# Side-chain swaps in an antibody Fv against a TrmB N-terminal domain-containing protein

The binder covered a surface of strands, loops and helices, with both charged and nonpolar side chains, on a transcription regulator TrmB N-terminal domain-containing protein from Bacteria candidate phyla. All structures and outcomes here came from computation, not measurement.

Target sequence: MTDRKIVTQLIKFGFTVPQAKLYLAGLKLGPELMARLSRQSSVRRTTAYYIMKELMRRGFFSMRKVGKRSYYIATNGKELFKMIRRREKLIKKLLPLLNKLK

Starting Fv: VH: QVQLQQSGAELMKPGASVKISCKATGYTSTNYITEWVKQRPGHGLEWIGEILPHRGASHYNEKFKGKATFTADKSSNTAYMQLSSLTSEDSAVYYCARQPFGGKSGERYWGQGTSVTVSS VL: DIKMTQSPSSMYASLGERVTITCKASQDISNKVNWFQQKPGKSPKTLIYRASNLADGVPSRFSGSGSGQDYSLTISSLEYEDMGIYYCLQDHSSDKTFGSGTKLEIK

Here is the predicted structure of the unmutated complex.
């Protein structure tokens, strides 16, 4: 139930420590400014911007501007399961081709 | 499936204010943007602005600053638009629309529209 | 403001005909264009989002294409139910803007 336990599981999932902290902050806060995410996660702001680029590329966050401000939205657990299932289906289609490379 | 139900038609006097509601039902998704659109006969569609209900963050089209004000009640899944200082130029059908964040961003669902008539 | 120049403003087409409606943005909008259909007395209905994604429940005869400043909506084989007014919307800038609409009528 603790934040520490959740971060540990996210690291097992494949996150670095700062990525796990930032993602957990996003799940708790909902759509938020980077300043708030940085404070909630205890990840320095410059580091948070850097790793956010990677998290968005991987599909764990998205961003939307409302006026001049950018709001970052963590991918929720239901959408995370859908993303993983899509990747599983892709690997199943690739597997025959990959097996030929042996 | 999201369904958006807007409040009923309004007949208003010049100078008055009106508040239009847009209630979402049948919803299973998480975060969304609510948008407002104006349609006058013969003038097509005009985008008024948007609200992020979670924070109440809003952006208004420059043309509608001072005219429109957005609020939201997250507990009832209802967004509101208030139009102030009504004139005959404000007579129109007003739509709310809603779109999700993420992979389906851009896929808007629309309310049925609310007719506002400003009489002299 | 990003201006969306939609053409044609109106057109006639025959059942089964391929129909193409275009929107040109005043600047690059990075595929952030959406297409809507509005029938008389009804609210708009989303057809295409982000240039080429078909909205749920929309027939596959509808498609979207384009890039940069130039975007198109195509109906591969016109059906009677496709009559109405079509709008594009750019979602790139903070102030979103619609095209002026295209009225589609069947001969």
């Amino acid at each position: 139930m603790t934040d520490r336990k959740i971060v540990t599981q996210l690291i097992k999932f494949g996150f670095t420590v700062p990525q796990a902290k930032l993602y957990l902050a996003g799940l708790k806060l909902g759509p938020e400014l980077m300043a708030r995410l940085s404070r909630q996660s205890s990840v320095r702001r410059t580091t948070a911007y850097y790793i956010m680029k990677e998290l968005m590329r991987r599909g764990f966050f998205s961003m939307r501007k409302v006026g001049k401000r950018s709001y970052y939205i963590a991918t929720n657990g239901k959408e995370l399961f859908k993303m993983i299932r899509r990747r599983e289906k892709l690997i199943k289609k690739l597997l025959p081709l990959l097996n030929k490379l042996k | 499936q999201v369904q958006l139900q807007q409040s009923g038609a309004e007949l208003m006097k010049p100078g008055a204010s009106v508040k239009i509601s847009c209630k979402a039902t049948g919803y299973t998704s998480t975060n969304y943007i609510t948008e407002w659109v104006k349609q006058r006969p013969g003038h097509g569609l005009e985008w008024i602005g948007e609200i992020l209900p979670h924070r109440g963050a809003s952006h208004y089209n420059e043309k509608f600053k001072g005219k429109a004000t957005f609020t939201a009640d997250k507990s009832s899944n209802t967004a509101y638009m208030q139009l102030s200082s009504l004139t005959s130029e404000d007579s129109a059908v007003y739509y709310c629309a809603r779109q999700p964040f993420g992979g389906k961003s851009g896929e808007r669902y629309w309310g049925q529209g609310t007719s506002v008539t400003v009489s002299s | 403001d990003i201006k969306m120049t939609q053409s044609p403003s109106s057109m006639y087409a025959s059942l089964g005909e391929r129909v193409t409606i275009t929107c040109k943005a005043s600047q690059d909008i990075s595929n952030k264009v959406n297409w809507f259909q509005q029938k008389p007395g009804k609210s708009p209905k989303t057809l295409i989002y982000r240039a080429s994604n078909l909205a749920d429940g929309v027939p596959s005869r509808f498609s979207g294409s384009g890039s940069g400043q130039d975007y198109s909506l195509t109906i591969s084989s016109l059906e009677y139910e496709d009559m109405g007014i079509y709008y594009c919307l750019q979602d790139h800038s903070s102030d979103k803007t619609f095209g002026s609409g295209t009225k589609l009528e069947i001969k």

H: and L: mark the binder's heavy and light chains, and residues without a prefix belong to the target. Numbering is sequential along each chain rather than following an antibody scheme. Each trial was built on and compared with the reference, the best design up to that point.

## Trial 1. H:59

Swapping H to S at position H:59 left the ranking about the same, and the reference stayed. In CDR-H2, histidine had rested against V66 and G67, while serine kept only V66. The ring's extra reach appeared dispensable.

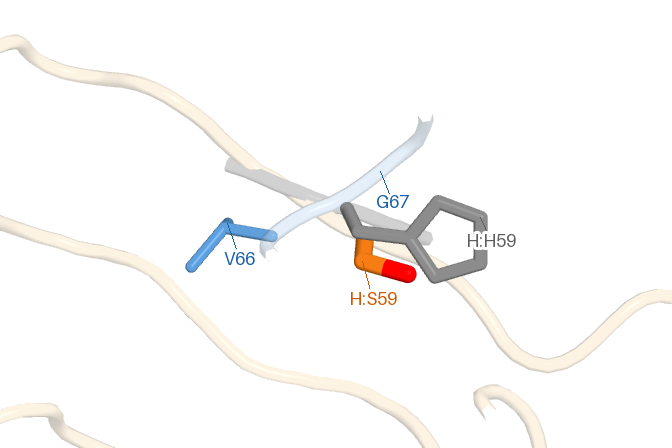
H to S at position H:59 beside V66 and G67, with the old side chain gray, the new one orange and target residues blue. Throughout, dashed lines are the polar contacts of just the one model drawn; a bond that most other predictions lack is treated as absent in the text.

## Trial 2. H:30

T to D at position H:30 made no real difference to predicted binding and was not kept. Neither residue at this CDR-H1 position held a steady target contact, so the added charge had no evident partner. Elsewhere, H:L52 picked up V66.

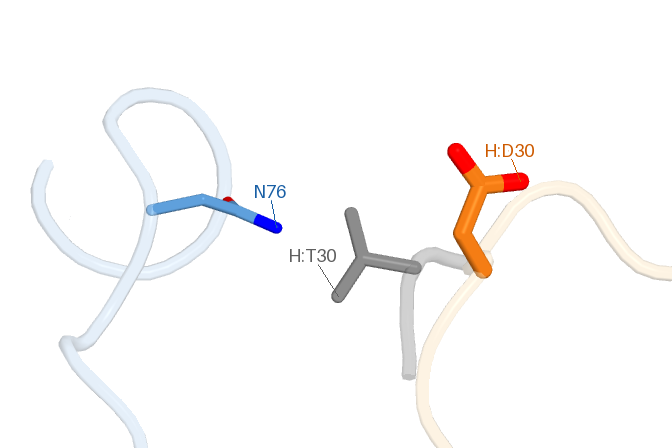
T to D at position H:30, shown with N76.

## Trial 3. H:50

With E to W at position H:50, the design ranked worse. The CDR-H2 glutamate had formed a salt bridge with R64, and the variant could not be placed reliably on the target. Losing the charge, adding a bulky ring, or both may have been responsible.

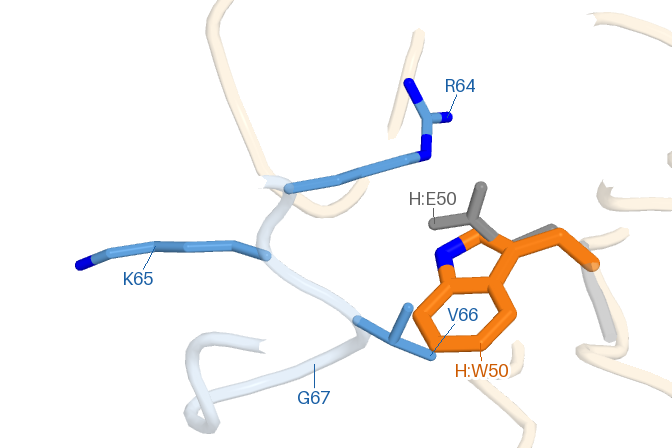
E to W at position H:50, overlaid on the earlier pose with R64, K65, V66 and G67.

## Trial 4. H:33 and H:102

Together, I to D at position H:33 and G to S at position H:102 ranked far worse. The CDR-H1 isoleucine had packed against R64, and the CDR-H3 glycine had grazed S62. Aspartate removed nonpolar surface and serine restricted a flexible backbone, but no dependable pose emerged and neither swap could be singled out.

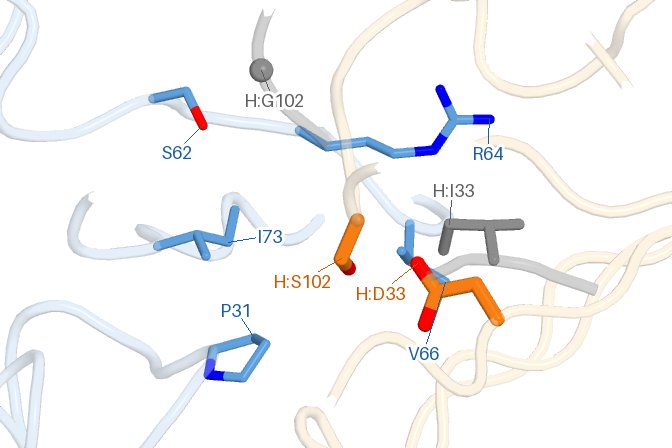
I to D at position H:33 and G to S at position H:102, overlaid on the earlier pose with P31, S62, R64, V66 and I73.

## Trial 5. H:55

R to S at position H:55 ranked level with the reference, which was retained. The CDR-H2 arginine had made a salt bridge with E32 but also sat near the positive R36, whereas serine only brushed Y71. The lost attraction and the relieved repulsion may have roughly cancelled.

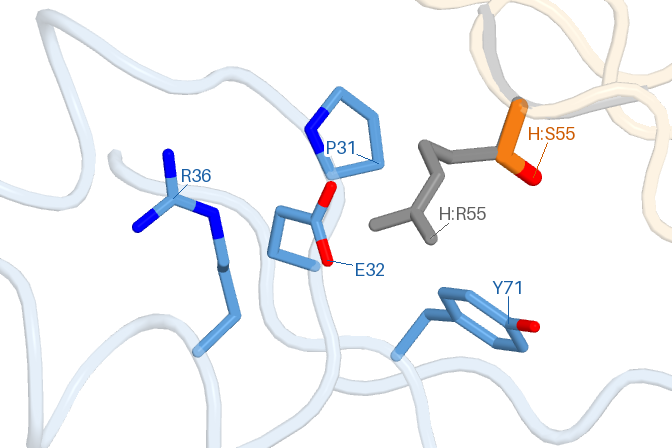
R to S at position H:55, with P31, E32, R36 and Y71.

## Trial 6. H:50, H:57 and H:59

E to D at position H:50, A to Y at position H:57 and H to L at position H:59 were jointly predicted to impair binding severely. The original residues had engaged R64, Y71 and the V66–G67 stretch, respectively. The variant's placement was uncertain. A shorter acid might have fallen short of R64, or tyrosine might have crowded the strands, but neither idea was tested alone.

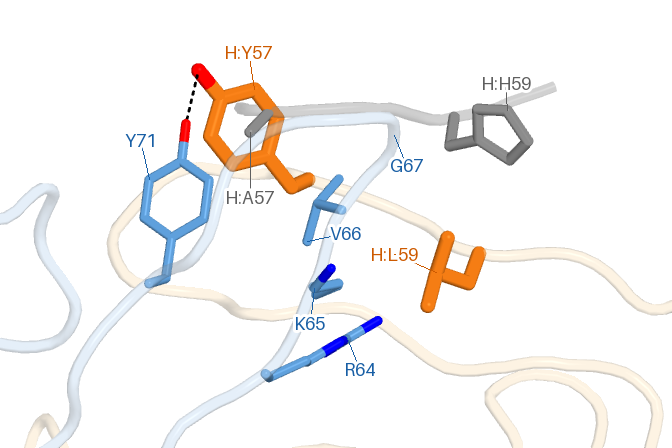
A to Y at position H:57 and H to L at position H:59, with R64, K65, V66, G67 and Y71.

## Trial 7. L:94

The design carrying S to F at position L:94 ranked far worse. This CDR-L3 serine had hydrogen-bonded to the G67 backbone, and no convincing pose was found without it. Phenylalanine's side chain cannot make that bond and was plausibly too large beside the target loop.

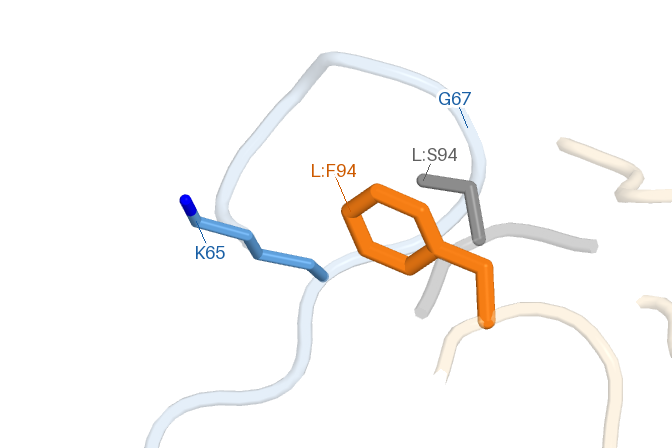
S to F at position L:94, with K65 and G67.

## Trial 8. H:33, H:55 and H:101

I to V at position H:33, R to T at position H:55 and F to L at position H:101 together ranked better, becoming the reference. Valine still lay against R64, and leucine in CDR-H3 kept phenylalanine's contacts with P31, R64 and I73. Threonine left E32 and R36 and settled against Y71, while L:D91 lost its salt bridge with R64. The smaller side chains may have fitted more comfortably, though no single swap could be credited.

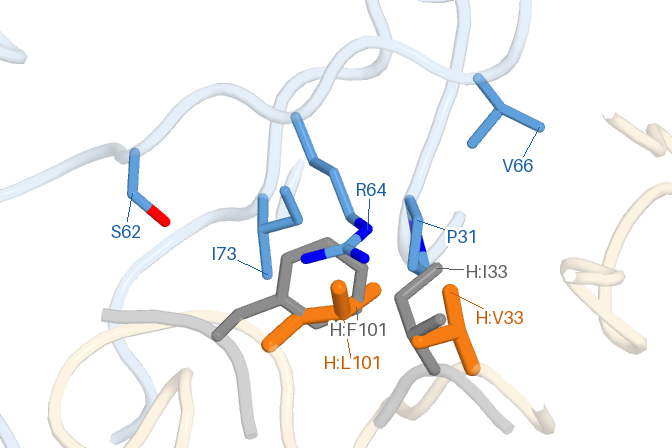
F to L at position H:101 and I to V at position H:33, with P31, S62, R64, V66 and I73.

## Trial 9. H:104

K to E at position H:104 was predicted to improve binding and was carried forward. The CDR-H3 lysine had found no steady partner. Glutamate packed against R86 and formed a salt bridge with it, while its backbone hydrogen-bonded to E79. Reversing the charge probably suited a helix bearing K82 and R86. Elsewhere, R64 gained a salt bridge from H:E35 and a hydrogen bond from H:Q99, although H:L101 left P31.

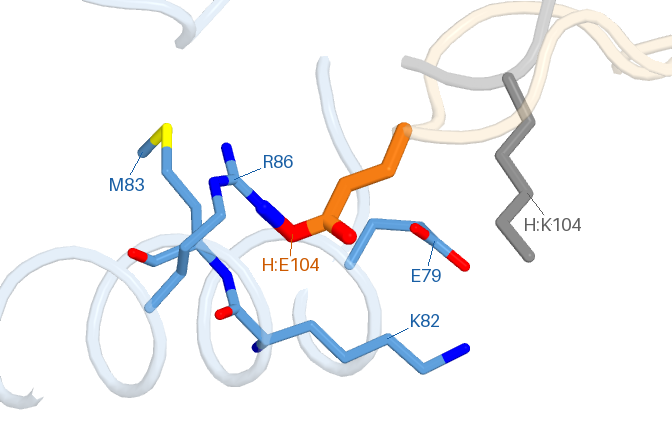
K to E at position H:104, with the old binder overlaid on the new pose beside E79, K82, M83 and R86.

## Trial 10. H:102

Changing G to Q at position H:102 ranked worse. Glycine had lightly touched S62, I73, T75, N76 and E79. Glutamine leaned on E79, and the backbone bond from H:E104 to E79 disappeared. A side chain here seemed to disturb the loop's close approach to the helix.

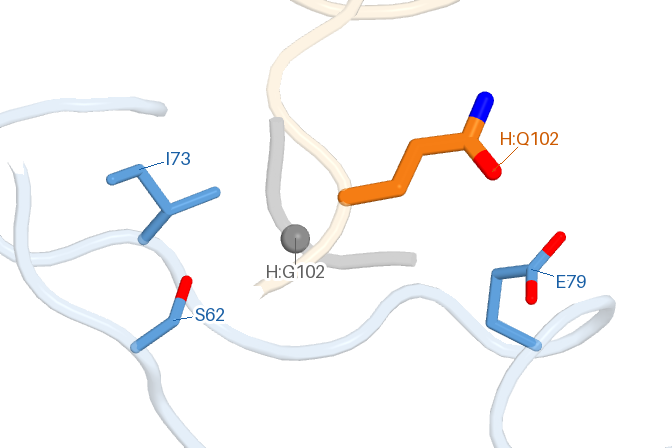
G to Q at position H:102, with S62, I73 and E79.

## Trial 11. H:58 and H:59

Combining S to T at position H:58 with H to S at position H:59 ranked better, and this design became the reference. Threonine grazed V66 and G67, where serine had grazed only V66, and H:S59 kept V66 but gave up G67. H:A57 gained V66 and H:E104 gained M83, while H:V33 loosened from R64 and L:S94 lost its contacts with G67.

The H:59 swap had been neutral in trial 1, hinting at a role for the strand-favoring threonine. The background had changed since then, however, and threonine was never tried alone.

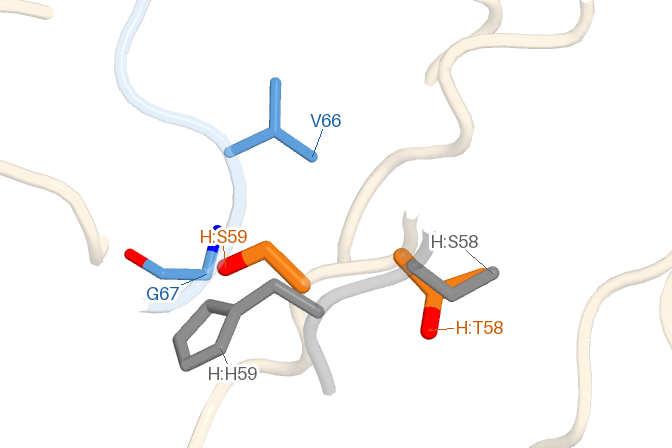
H to S at position H:59 and S to T at position H:58, with V66 and G67.

## Trial 12. H:102

G to P at position H:102 was predicted to impair binding greatly. Proline pressed on S62 in place of glycine's broad, light contact. H:E104 lost its backbone bond to E79 and now had its negative charge near that acid. R64 lost H:E35 and H:L101, though it gained packing from H:V33 and H:Q99. As with glutamine, the loop apparently could not keep the fit that glycine allowed.

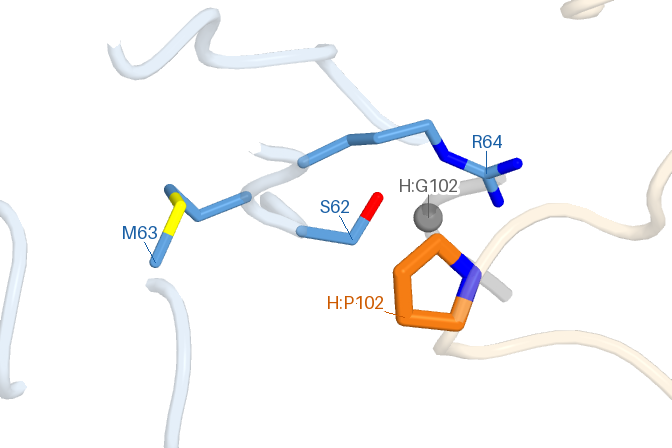
G to P at position H:102, with the old binder overlaid on the new pose beside S62, M63 and R64.

## Trial 13. H:57 and H:103

A design with A to I at position H:57 and G to H at position H:103 ranked far worse. Isoleucine touched V66 and Y71, as alanine had. Where glycine had skimmed E79, histidine made a backbone hydrogen bond to it and reached the target's G59. H:E104 lost both its own bond to E79 and its packing on M83, suggesting a displaced loop, though isoleucine's bulk may also have mattered.

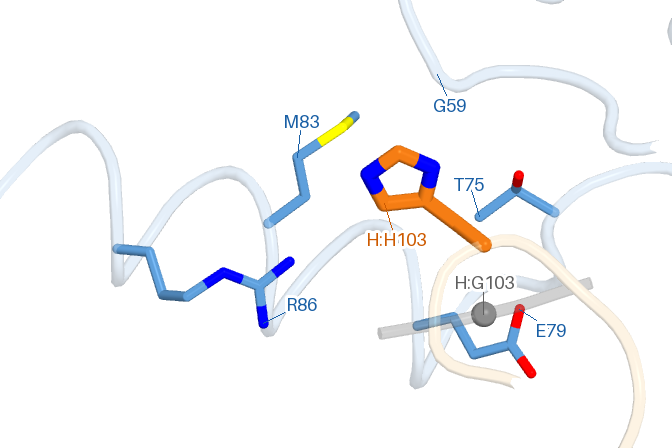
G to H at position H:103, with the target's G59, T75, E79, M83 and R86.

## Trial 14. H:99, H:102 and H:103

Q to N at position H:99, with G to P at position H:102 and G to P at position H:103, ranked far worse. The shorter asparagine lost glutamine's hydrogen bond to R64. H:P102 met S62, and H:P103 grazed R64 instead of E79. H:E35 also let go of R64, and H:E104 of E79 and K82. Stiffening the loop was a likely cause, since H:P102 alone had been very costly.

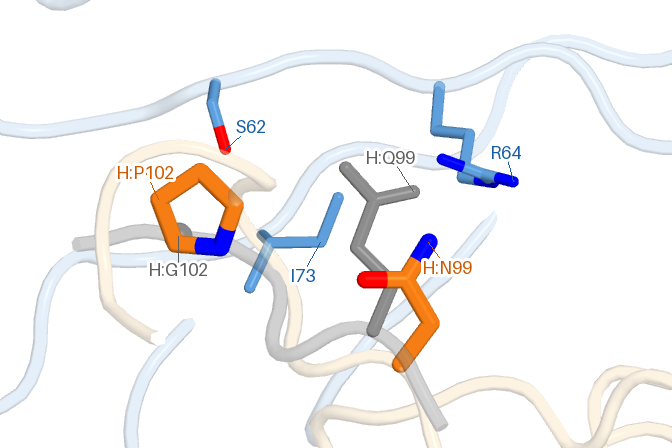
G to P at position H:102 and Q to N at position H:99, with S62, R64 and I73.

## Trial 15. H:33 and H:58

Predicted binding was impaired by V to S at position H:33 paired with T to Y at position H:58. Both positions kept their faint contacts, with R64 and with V66 and G67 respectively, which explained little. Elsewhere, H:N31 lost I73, H:L52 traded Y71 for V66, and H:T55 replaced H:H54 against P31. A new backbone bond between H:G102 and N76 evidently did not compensate.

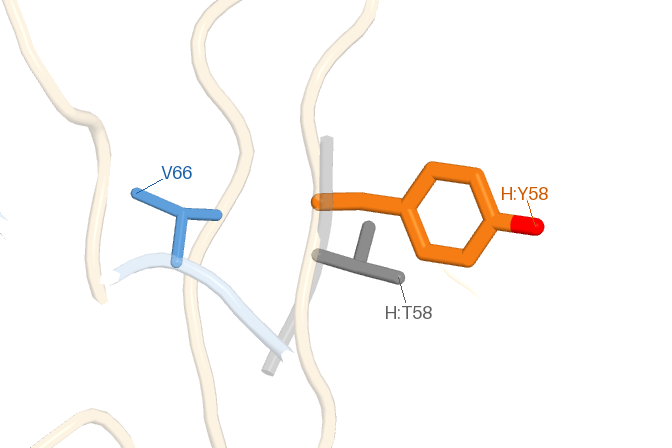
T to Y at position H:58, with V66.

## Trial 16. H:35, H:52 and H:104

E to I at position H:35, L to T at position H:52 and E to D at position H:104 ranked far worse as a set. Isoleucine could not keep the salt bridge with R64, and threonine lost leucine's packing against P31 and Y71. Aspartate, though still negative, lost the hold on K82, M83 and R86 and only skimmed N76 and E79. L:D91 regained R64, but H:Q99 and H:H54 lost their hydrogen bonds. Any of the swaps could have contributed.

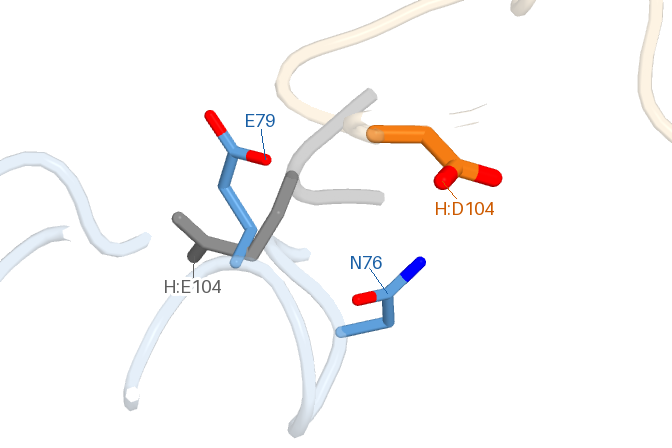
E to D at position H:104, with the old binder overlaid on the new pose beside N76 and E79.

## Trial 17. H:105

Replacing S with R at position H:105 ranked worse. The CDR-H3 serine's backbone had hydrogen-bonded to E79, whereas arginine made no lasting contact, and H:E104 lost its E79 bond and K82 packing. A long, positive side chain probably fitted poorly near K82.

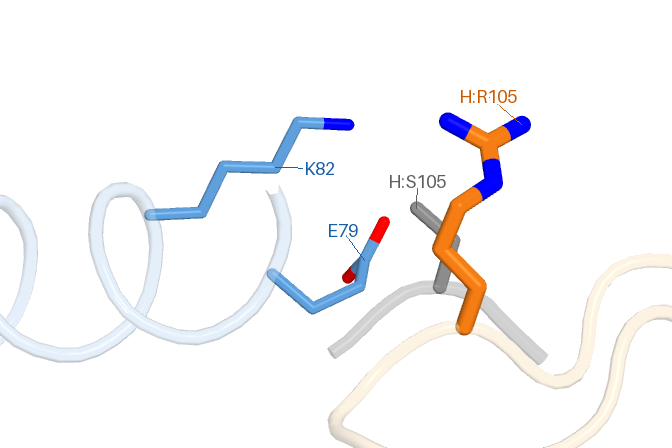
S to R at position H:105, with E79 and K82.

## Trial 18. H:52

L to I at position H:52 was predicted to impair binding. Isoleucine kept leucine's contacts with P31 and Y71 and added V66, and H:V33 regained R64. These contacts did not explain the decline, though branching nearer the backbone may have strained the fit.

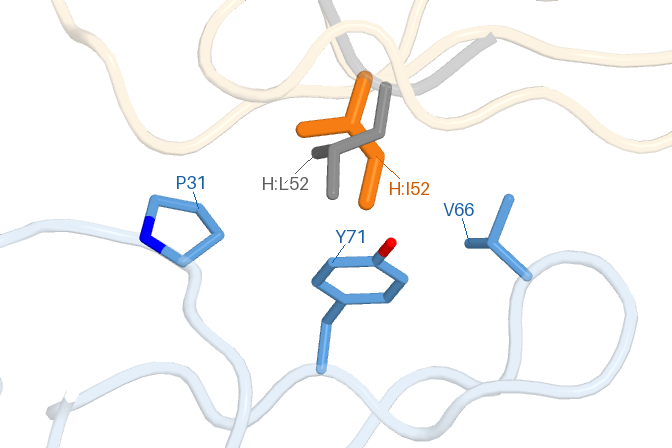
L to I at position H:52, with P31, V66 and Y71.

## What the predictions favored on this target

The best design came from trial 11 and carried the swaps of trials 8, 9 and 11. It ranked far better than the start, with a confidently predicted interface.

Final Fv: VH: QVQLQQSGAELMKPGASVKISCKATGYTSTNYVTEWVKQRPGHGLEWIGEILPHTGATSYNEKFKGKATFTADKSSNTAYMQLSSLTSEDSAVYYCARQPLGGESGERYWGQGTSVTVSS VL: DIKMTQSPSSMYASLGERVTITCKASQDISNKVNWFQQKPGKSPKTLIYRASNLADGVPSRFSGSGSGQDYSLTISSLEYEDMGIYYCLQDHSSDKTFGSGTKLEIK

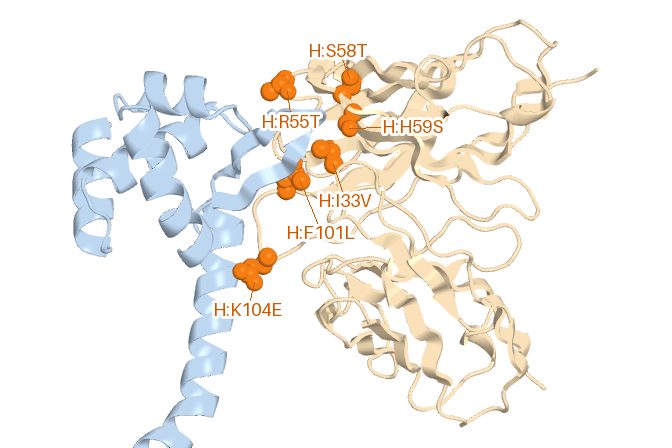
The whole final complex, with the target pale blue, the binder pale orange and side chains that differ from the start as orange spheres.

The predictions favored acidic and polar partners around R64: glutamates at H:35 and H:50 and glutamine at H:99, with leucine at H:101 packing against R64 and I73. H:R108 and L:K96 remained close to R64's like charge and were never varied.

Across P31, V66 and Y71, they favored leucine at H:52 and compact residues at H:55, H:57, H:58 and H:59, with H:H54 bonding to the L29 backbone. At the helix, they favored glutamate at H:104 reaching R86, with the backbones of H:104 and H:S105 bonding to E79. Glycines at H:102 and H:103 appeared to permit that approach.

The changes to avoid were replacements for those glycines, positive residues at H:104 or H:105, isoleucine at H:52, and large aromatics at H:50 or L:94. Shortened side chains at H:50, H:99 or H:104 also appeared in poorly ranked designs, but only alongside other swaps.